The target was the bacterial ribonuclease VapC: MTRYLCDTNCLIASVCDWHEHHARTHAEVQRRNRAGQQLVLATHSLAEIYAVLTRLPPPRRMRGQDALTLIEGNWSDTPATHLTARETWDALRSAQLRNVRGGQMYDALIATAALKARSSAILTWNHRNFEPFAGDIRIESPP

The starting design was a 79-residue minibinder: MTIEELLDKMDEAETEEEWFKYAKKLYKAMNKERGLPEDSKNEEVLEAFAELTISPAISPKEMANAQGLKDTDEFLKKL

The predicted pose of the binder on its target:
Amino acid sequence: MTRYLCDTNCLIASVCDWHEHHARTHAEVQRRNRAGQQLVLATHSLAEIYAVLTRLPPPRRMRGQDALTLIEGNWSDTPATHLTARETWDALRSAQLRNVRGGQMYDALIATAALKARSSAILTWNHRNFEPFAGDIRIESPP
Amino acid sequence: MTIEELLDKMDEAETEEEWFKYAKKLYKAMNKERGLPEDSKNEEVLEAFAELTISPAISPKEMANAQGLKDTDEFLKKL
Repeated sequence: MTRYLCDTNCLIASVCDWHEHHARTHAEVQRRNRAGQQLVLATHSLAEIYAVLTRLPPPRRMRGQDALTLIEGNWSDTPATHLTARETWDALRSAQLRNVRGGQMYDALIATAALKARSSAILTWNHRNFEPFAGDIRIESPP
Repeated sequence: MTIEELLDKMDEAETEEEWFKYAKKLYKAMNKERGLPEDSKNEEVLEAFAELTISPAISPKEMANAQGLKDTDEFLKKL
């Protein structure tokens, strides 16, 4: 079964109707699902989504329980890949070798999770953020 | 008000109007802290604003979209 990982922003776009890329992202995730591809996510993306949803300005700000309900409703059955402490140390060493800098380190953790999950692609709207990993995994964007 | 007090007020805001009231003050304070005119329309400051008020995982454009606004230019006009 072909696996692909959505980064945090792509996951937000797929479920949040206020996002400019919502329709395109939602449609692409549905197309991949119908084609038998398995969506996977990095465990820390769940935390990032919760943080965003609970701090949006009113009226879109969600109470914690509502944010959790949305997240559970969309991804409770989705394979989520976490990194152990040892794997995180390995990700830091890999990031140094790839000249990853600044906030790009968080994308490096997502890419590492995608590799751990044996994903064939990362689906993202921020292709440039994953360019250091393009030799190891396909970096794709919704059409 | 301090930046921390303004952030608390934004987190406590129950309406869009109240949120923008303090968002405007916060953005001006962030410009001032950086030695910029209070009314500066600085994209770098807006990026820091979005990270500080919501999350590092959200862009200024996504913040504007969450407010029903097309882009950051519309968001800045509202400030």

The site on VapC included a loop carrying W18, H19, E20 and H21, a stretch from V52 to R61 rich in prolines and arginines, and a largely polar patch around D7, N9, E48, Y106 and N126. Every structure and binding change here came from a prediction, not a measurement. Each step modified the reference, meaning the best design so far.

The first step was M10I/D11N/W19I. Against the starting design, this variant lost heavily on predicted affinity. The binder's M10 had made a backbone hydrogen bond to the target's R61, D11 a salt bridge to R55, and W19 had rested on P57 and P58. The variant could not be placed reliably. Losing a charge pair and an aromatic cover for the prolines probably hurt, though the effects could not be separated.

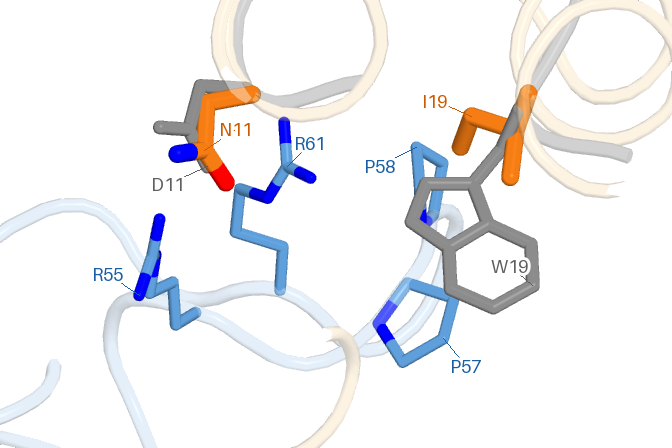
W19I and D11N overlaid on the earlier pose near R55, P57, P58 and R61, with old side chains gray, new ones orange and target residues blue. The close-ups each come from a single predicted structure, whose polar contacts are dashed; a bond that most other predictions lack is treated as absent in the text.

Next came N65Q, in the fourth helix. With it included, the binder was expected to outbind the reference. Asparagine had lain against the target's W18 and bonded to the backbone of E20. Glutamine, one carbon longer, hydrogen-bonded to N9 and H21, and the pose shifted. The binder's A57 now met the target's Y106, while its K61 gave up a salt bridge to E20. The extra reach apparently allowed a better seating, and this became the reference.

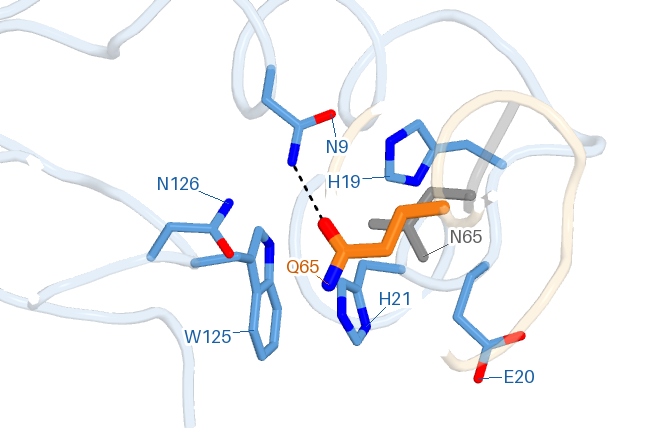
N65Q near the target's N9, H19, E20 and H21, with the old binder laid onto the new pose.

The G68H variant showed far poorer predicted binding. This loop glycine had only grazed the target's W18, H19 and E20, and histidine left no dependable pose. Perhaps the ring lacked room, or the loop needed glycine's flexibility.

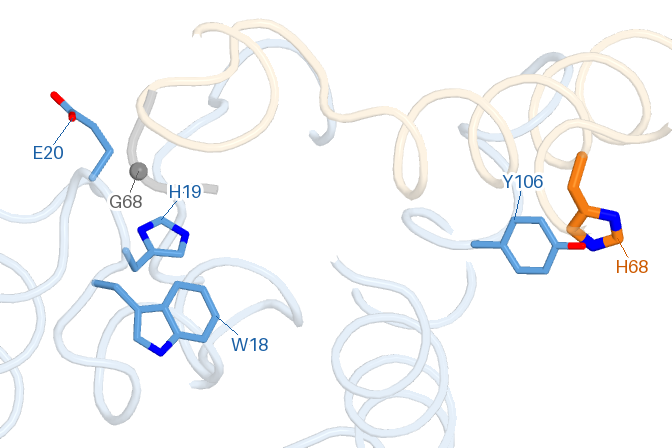
G68H overlaid on the earlier pose beside the target's W18, H19 and E20.

E16R/E62Q fell far behind the reference in modelled affinity. Position 16 stayed at the fringe. The binder's E62, in the fourth helix, had hydrogen-bonded to the target's N126 and N129, despite sitting near the like-charged D7. Glutamine bonded to N9 and H19 instead, the pose moved, and the binder's A57 left Y106. Removing an apparent repulsion had brought no net reward.

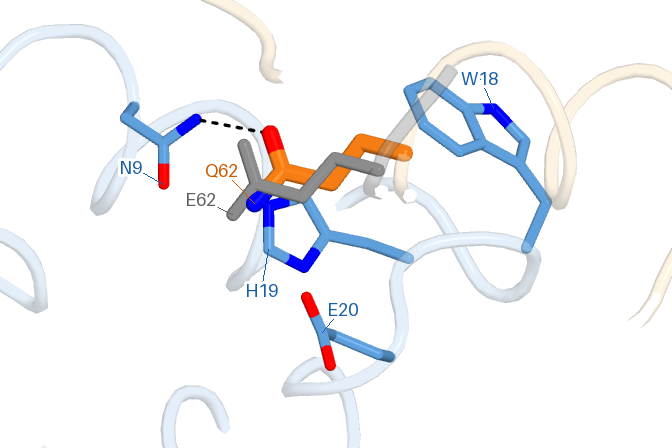
E62Q near the target's N9 and H19, with the old binder laid onto the new pose.

With E62W/A66Y/Q67H, the binder was expected to fall well short of the reference. Three rings entered the fourth helix, replacing the bonded glutamate, an alanine close to the target's W18, and a glutamine lying on P57. No convincing pose emerged, possibly because of crowding.

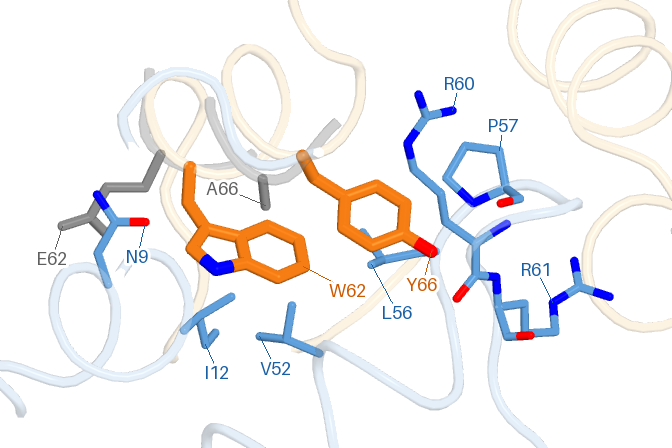
E62W and A66Y overlaid on the earlier pose among the target's N9, I12, V52 and L56.

E62L, on its own, showed much weaker computed binding. Leucine settled against the target's W18 and H19, but it could not replace the hydrogen bonds to N126 and N129. Again the pose moved and the binder's A57 lost Y106. This suggested that the glutamate helped hold the binder in register.

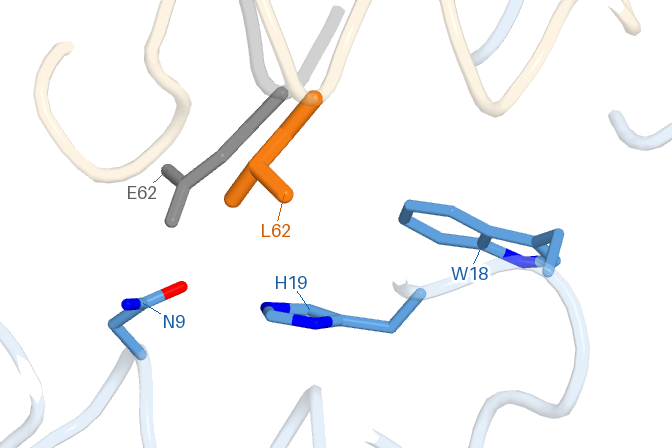
E62L near the target's N9, W18 and H19, with the old binder laid onto the new pose.

Against the reference, T53V/I58M/Q67F won on predicted affinity. Valine kept threonine's backbone bond to the target's R55, and methionine lay on V52 as isoleucine had. The clearest change was at 67, where glutamine had covered only P57 and phenylalanine reached L56 too. A flat, nonpolar ring suits such a surface, though this step could not apportion credit. All three replacements were carried forward.

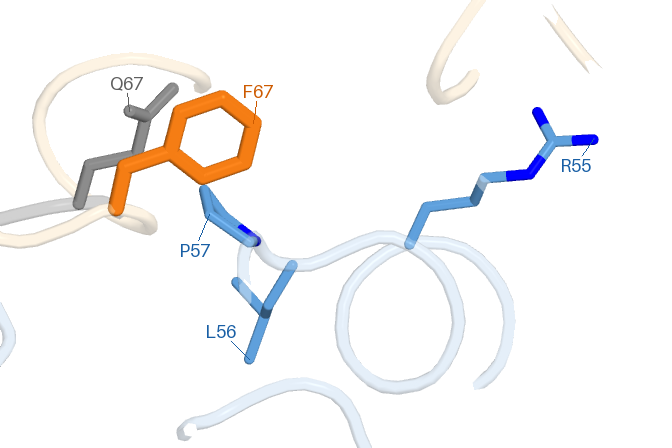
Q67F beside the target's R55, L56 and P57.

As long as M10L/F67L was included, the binder was predicted to underperform the new reference. Position 10 kept its bond to the target's R61, which needed only the backbone. Leucine at 67 still touched P57 but no longer reached L56, a plausible source of the loss.

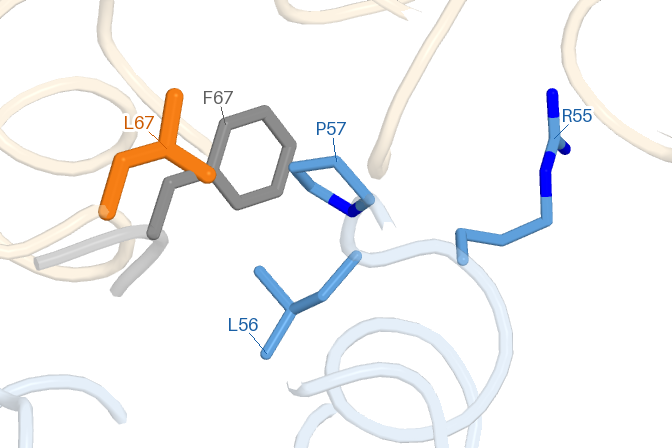
F67L beside the target's R55, L56 and P57.

D11G/A13G/Q65D showed far poorer modelled binding. Glycine at 13 preserved a backbone bond to the target's R61, but glycine at 11 erased the salt bridge to R55. Aspartate at 65 lost the bonds to N9 and H21 and put a negative charge beside E20, and the pose shifted. Either electrostatic change could have been costly.

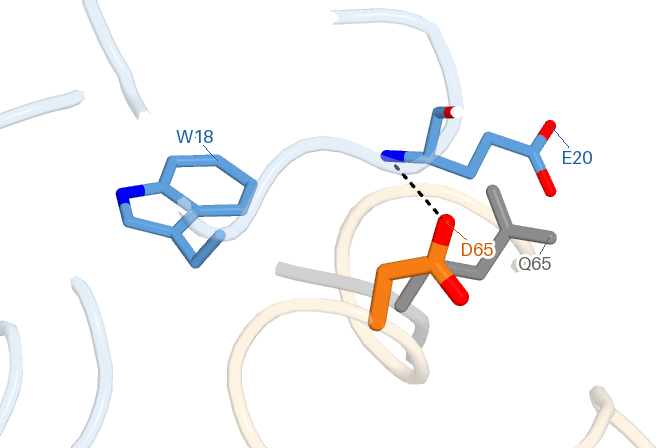
Q65D near the target's W18 and E20, with the old binder laid onto the new pose.

E14Y/T15I lost badly to the reference on predicted affinity. Both loop positions merely brushed the target's P58, before and after, so local contacts did not explain it. Farther away, the binder's E62 lost its hold on the target's N126.

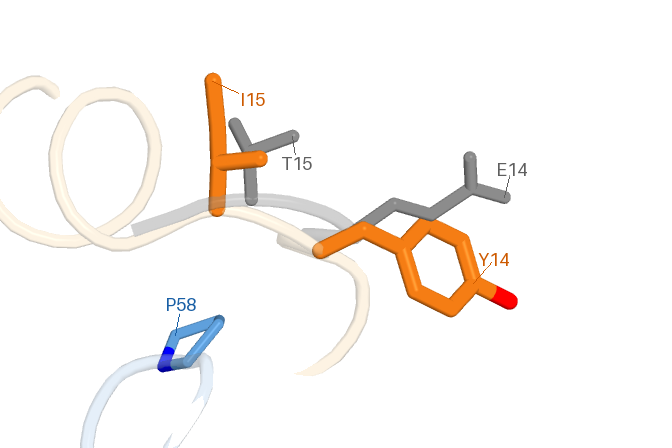
E14Y and T15I near the target's P58.

With F20L/L69F, the binder was expected to bind more tightly than the reference. Its F20, in the second helix, had rested on the target's P57, and its loop residue L69 had skimmed E20. Neither new side chain made a lasting contact with VapC, so the interface offered no clear reason for the gain. The pair joined the reference.

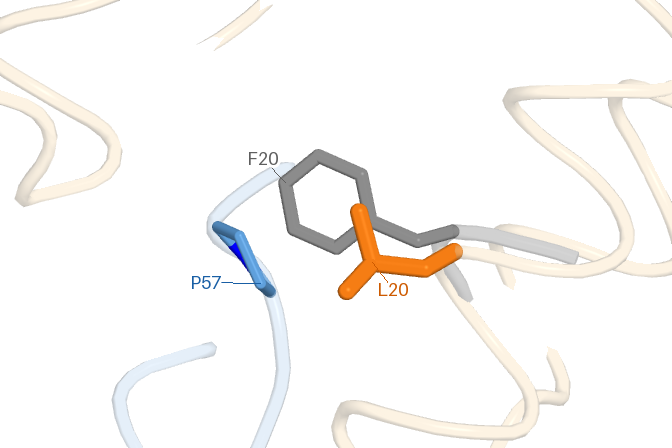
F20L near the target's P57.

The K70L variant showed poorer predicted binding. The loop lysine had hardly touched the target's E20, whereas leucine lay against it. Trading a positive charge for a greasy group beside a carboxylate may have cost more than the contact supplied.

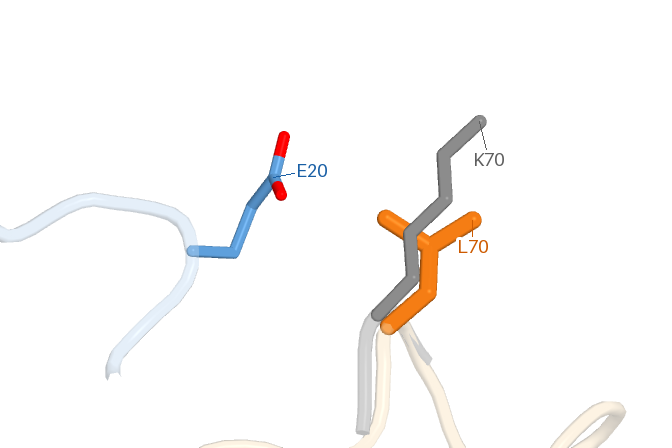
K70L beside the target's E20.

Against the reference, A57S/F67Q lost by a wide margin in computed affinity. Serine stayed on the target's Y106 and added a hydrogen bond to E48. Glutamine at 67 gained a backbone bond to R60 but let go of L56. The new polar bonds apparently did not compensate.

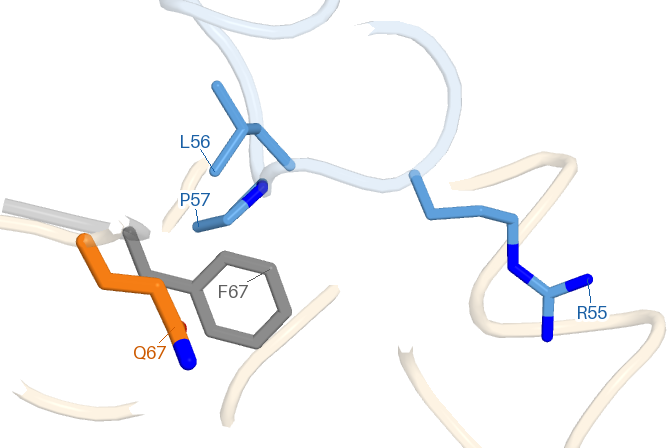
F67Q beside the target's R55, L56 and P57.

Carrying A13F/E16M/L52T, the binder was predicted to trail the reference badly. Position 13 kept its backbone bond to the target's R61, methionine reached P57, and threonine at 52 lost a faint touch on R55. Elsewhere the binder's S55 lost its hydrogen bond to the target's E48. No single cause stood out.

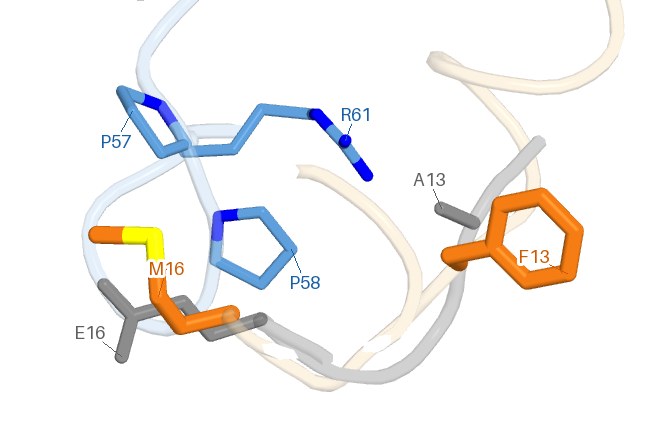
A13F and E16M near the target's P57, P58 and R61.

F67L, now alone, showed far weaker predicted binding. Once more leucine held the target's P57 and missed L56. This isolated the position and supported the idea that phenylalanine earned its place by spanning both residues.

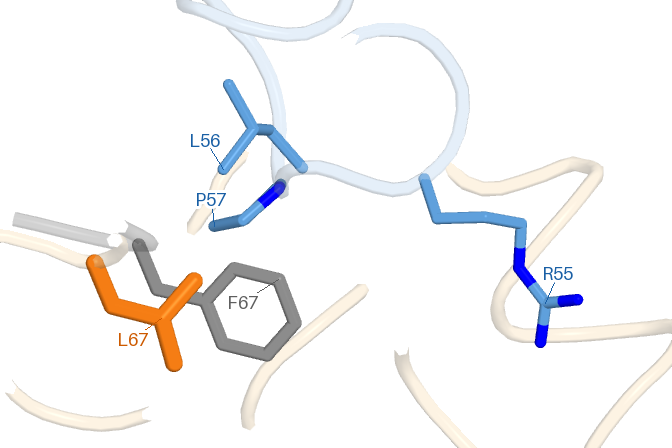
F67L alone, beside the target's R55, L56 and P57.

E16L/E62R/K70N finished far below the reference in modelled affinity. Leucine met the target's P57, asparagine bonded to E20, and arginine formed salt bridges with E48 and D107. That looked attractive, but the bonds to N126 and N129 vanished, as did contacts from the binder's S55 and P56. Complementary charge alone was not enough.

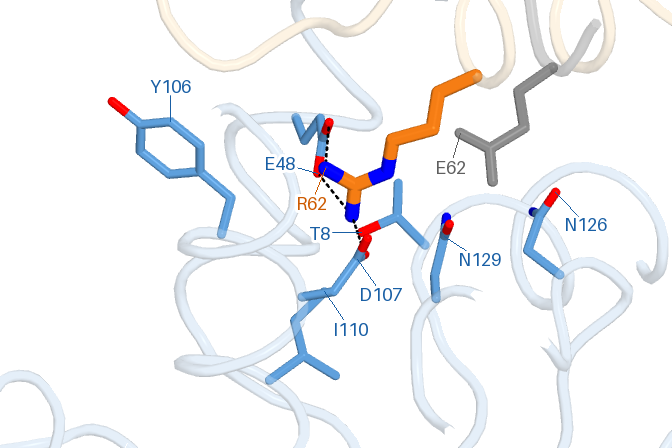
E62R among the target's E48, D107, N126 and N129.

With P56A, the binder was expected to underperform the reference severely. Proline and alanine both lay against the target's Y106, so the contacts revealed little. Proline restricts the backbone, and it may have held this binder loop in shape.

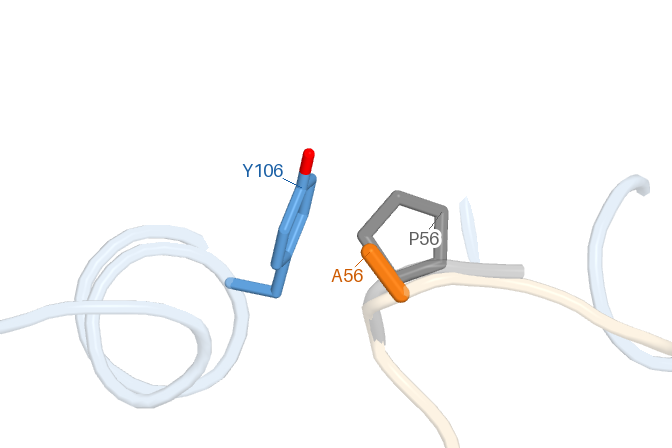
P56A against the target's Y106.

D11Y/E16R/P56R showed much poorer computed binding. Tyrosine hydrogen-bonded to the target's R55 but gave up the salt bridge, while position 16 remained peripheral. Arginine at 56 stayed on Y106 and reached G103 and D107, yet the binder's A57 slipped off Y106. Losing the proline's stiffness may again have contributed.

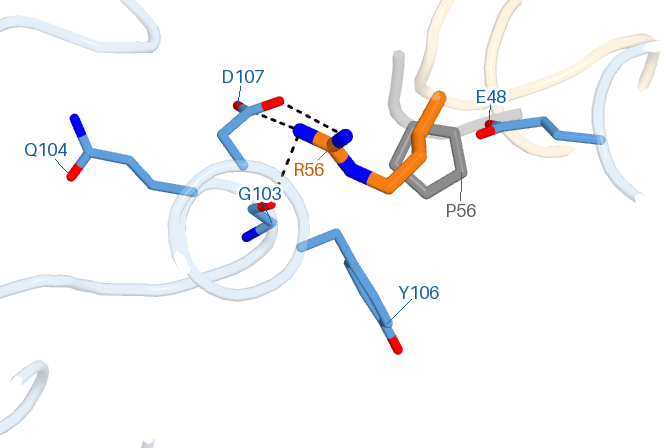
P56R near the target's G103, Y106 and D107, with the old binder laid onto the new pose.

Against the reference, L7H/A57R lost heavily on predicted affinity. Histidine, in the first helix, turned a glancing contact with the target's R55 into a hydrogen bond. Arginine kept alanine's contact with Y106, bonded to H44 and paired with E48. These added contacts did not explain the decline, although burying polar groups can cost more than their bonds return.

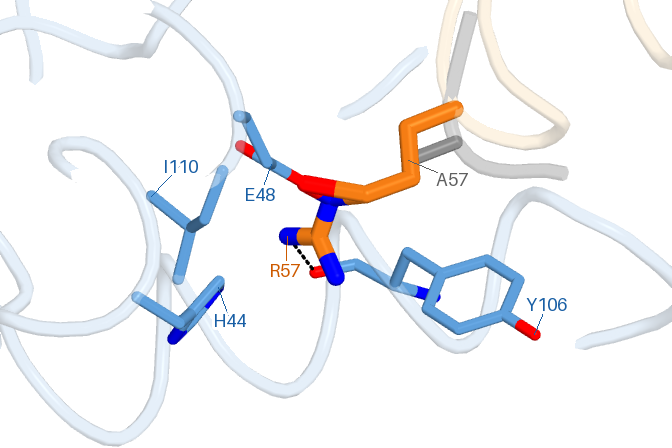
A57R among the target's H44, E48 and Y106.

The best design overall combined N65Q, T53V/I58M/Q67F and F20L/L69F. It had a confidently modelled interface and was predicted to bind far better than the start.

Its sequence was: MTIEELLDKMDEAETEEEWLKYAKKLYKAMNKERGLPEDSKNEEVLEAFAELVISPAMSPKEMAQAFGFKDTDEFLKKL

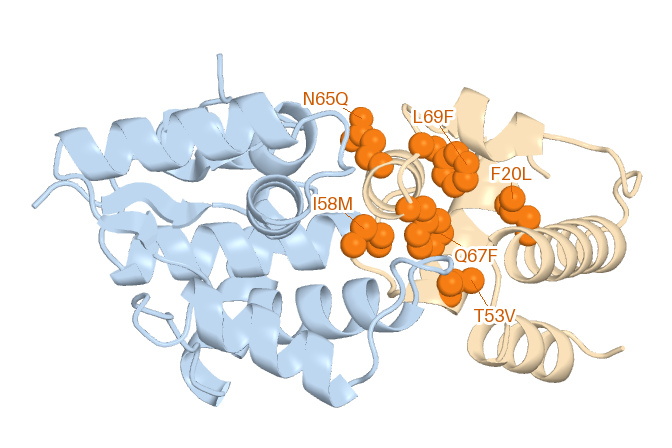
The final complex, with the target pale blue, the binder pale orange and the side chains changed from the start as orange spheres.

So what did VapC want from a binder? The predictions favored phenylalanine at 67 across the target's L56 and P57, glutamate at 62 bonded to N126 and N129, glutamine at 65 beside the H19 loop, proline at 56 against Y106, and glycine at 68. Single replacements supported each of these choices. Less directly, they favored aspartate at 11 paired with the target's R55, tryptophan at 19 over P57 and P58, and a small alanine at 57 on Y106. Backbone bonds to R55 and R61, and the bond from the binder's S55 to E48, completed the grip.

The predictions argued against shrinking the ring at 67, enlarging 68, or swapping the lysine at 70 for leucine. They also gave no encouragement to arginines at 56, 57 or 62: each found a salt bridge in the target's acidic patch, and every variant carrying one was expected to bind far worse.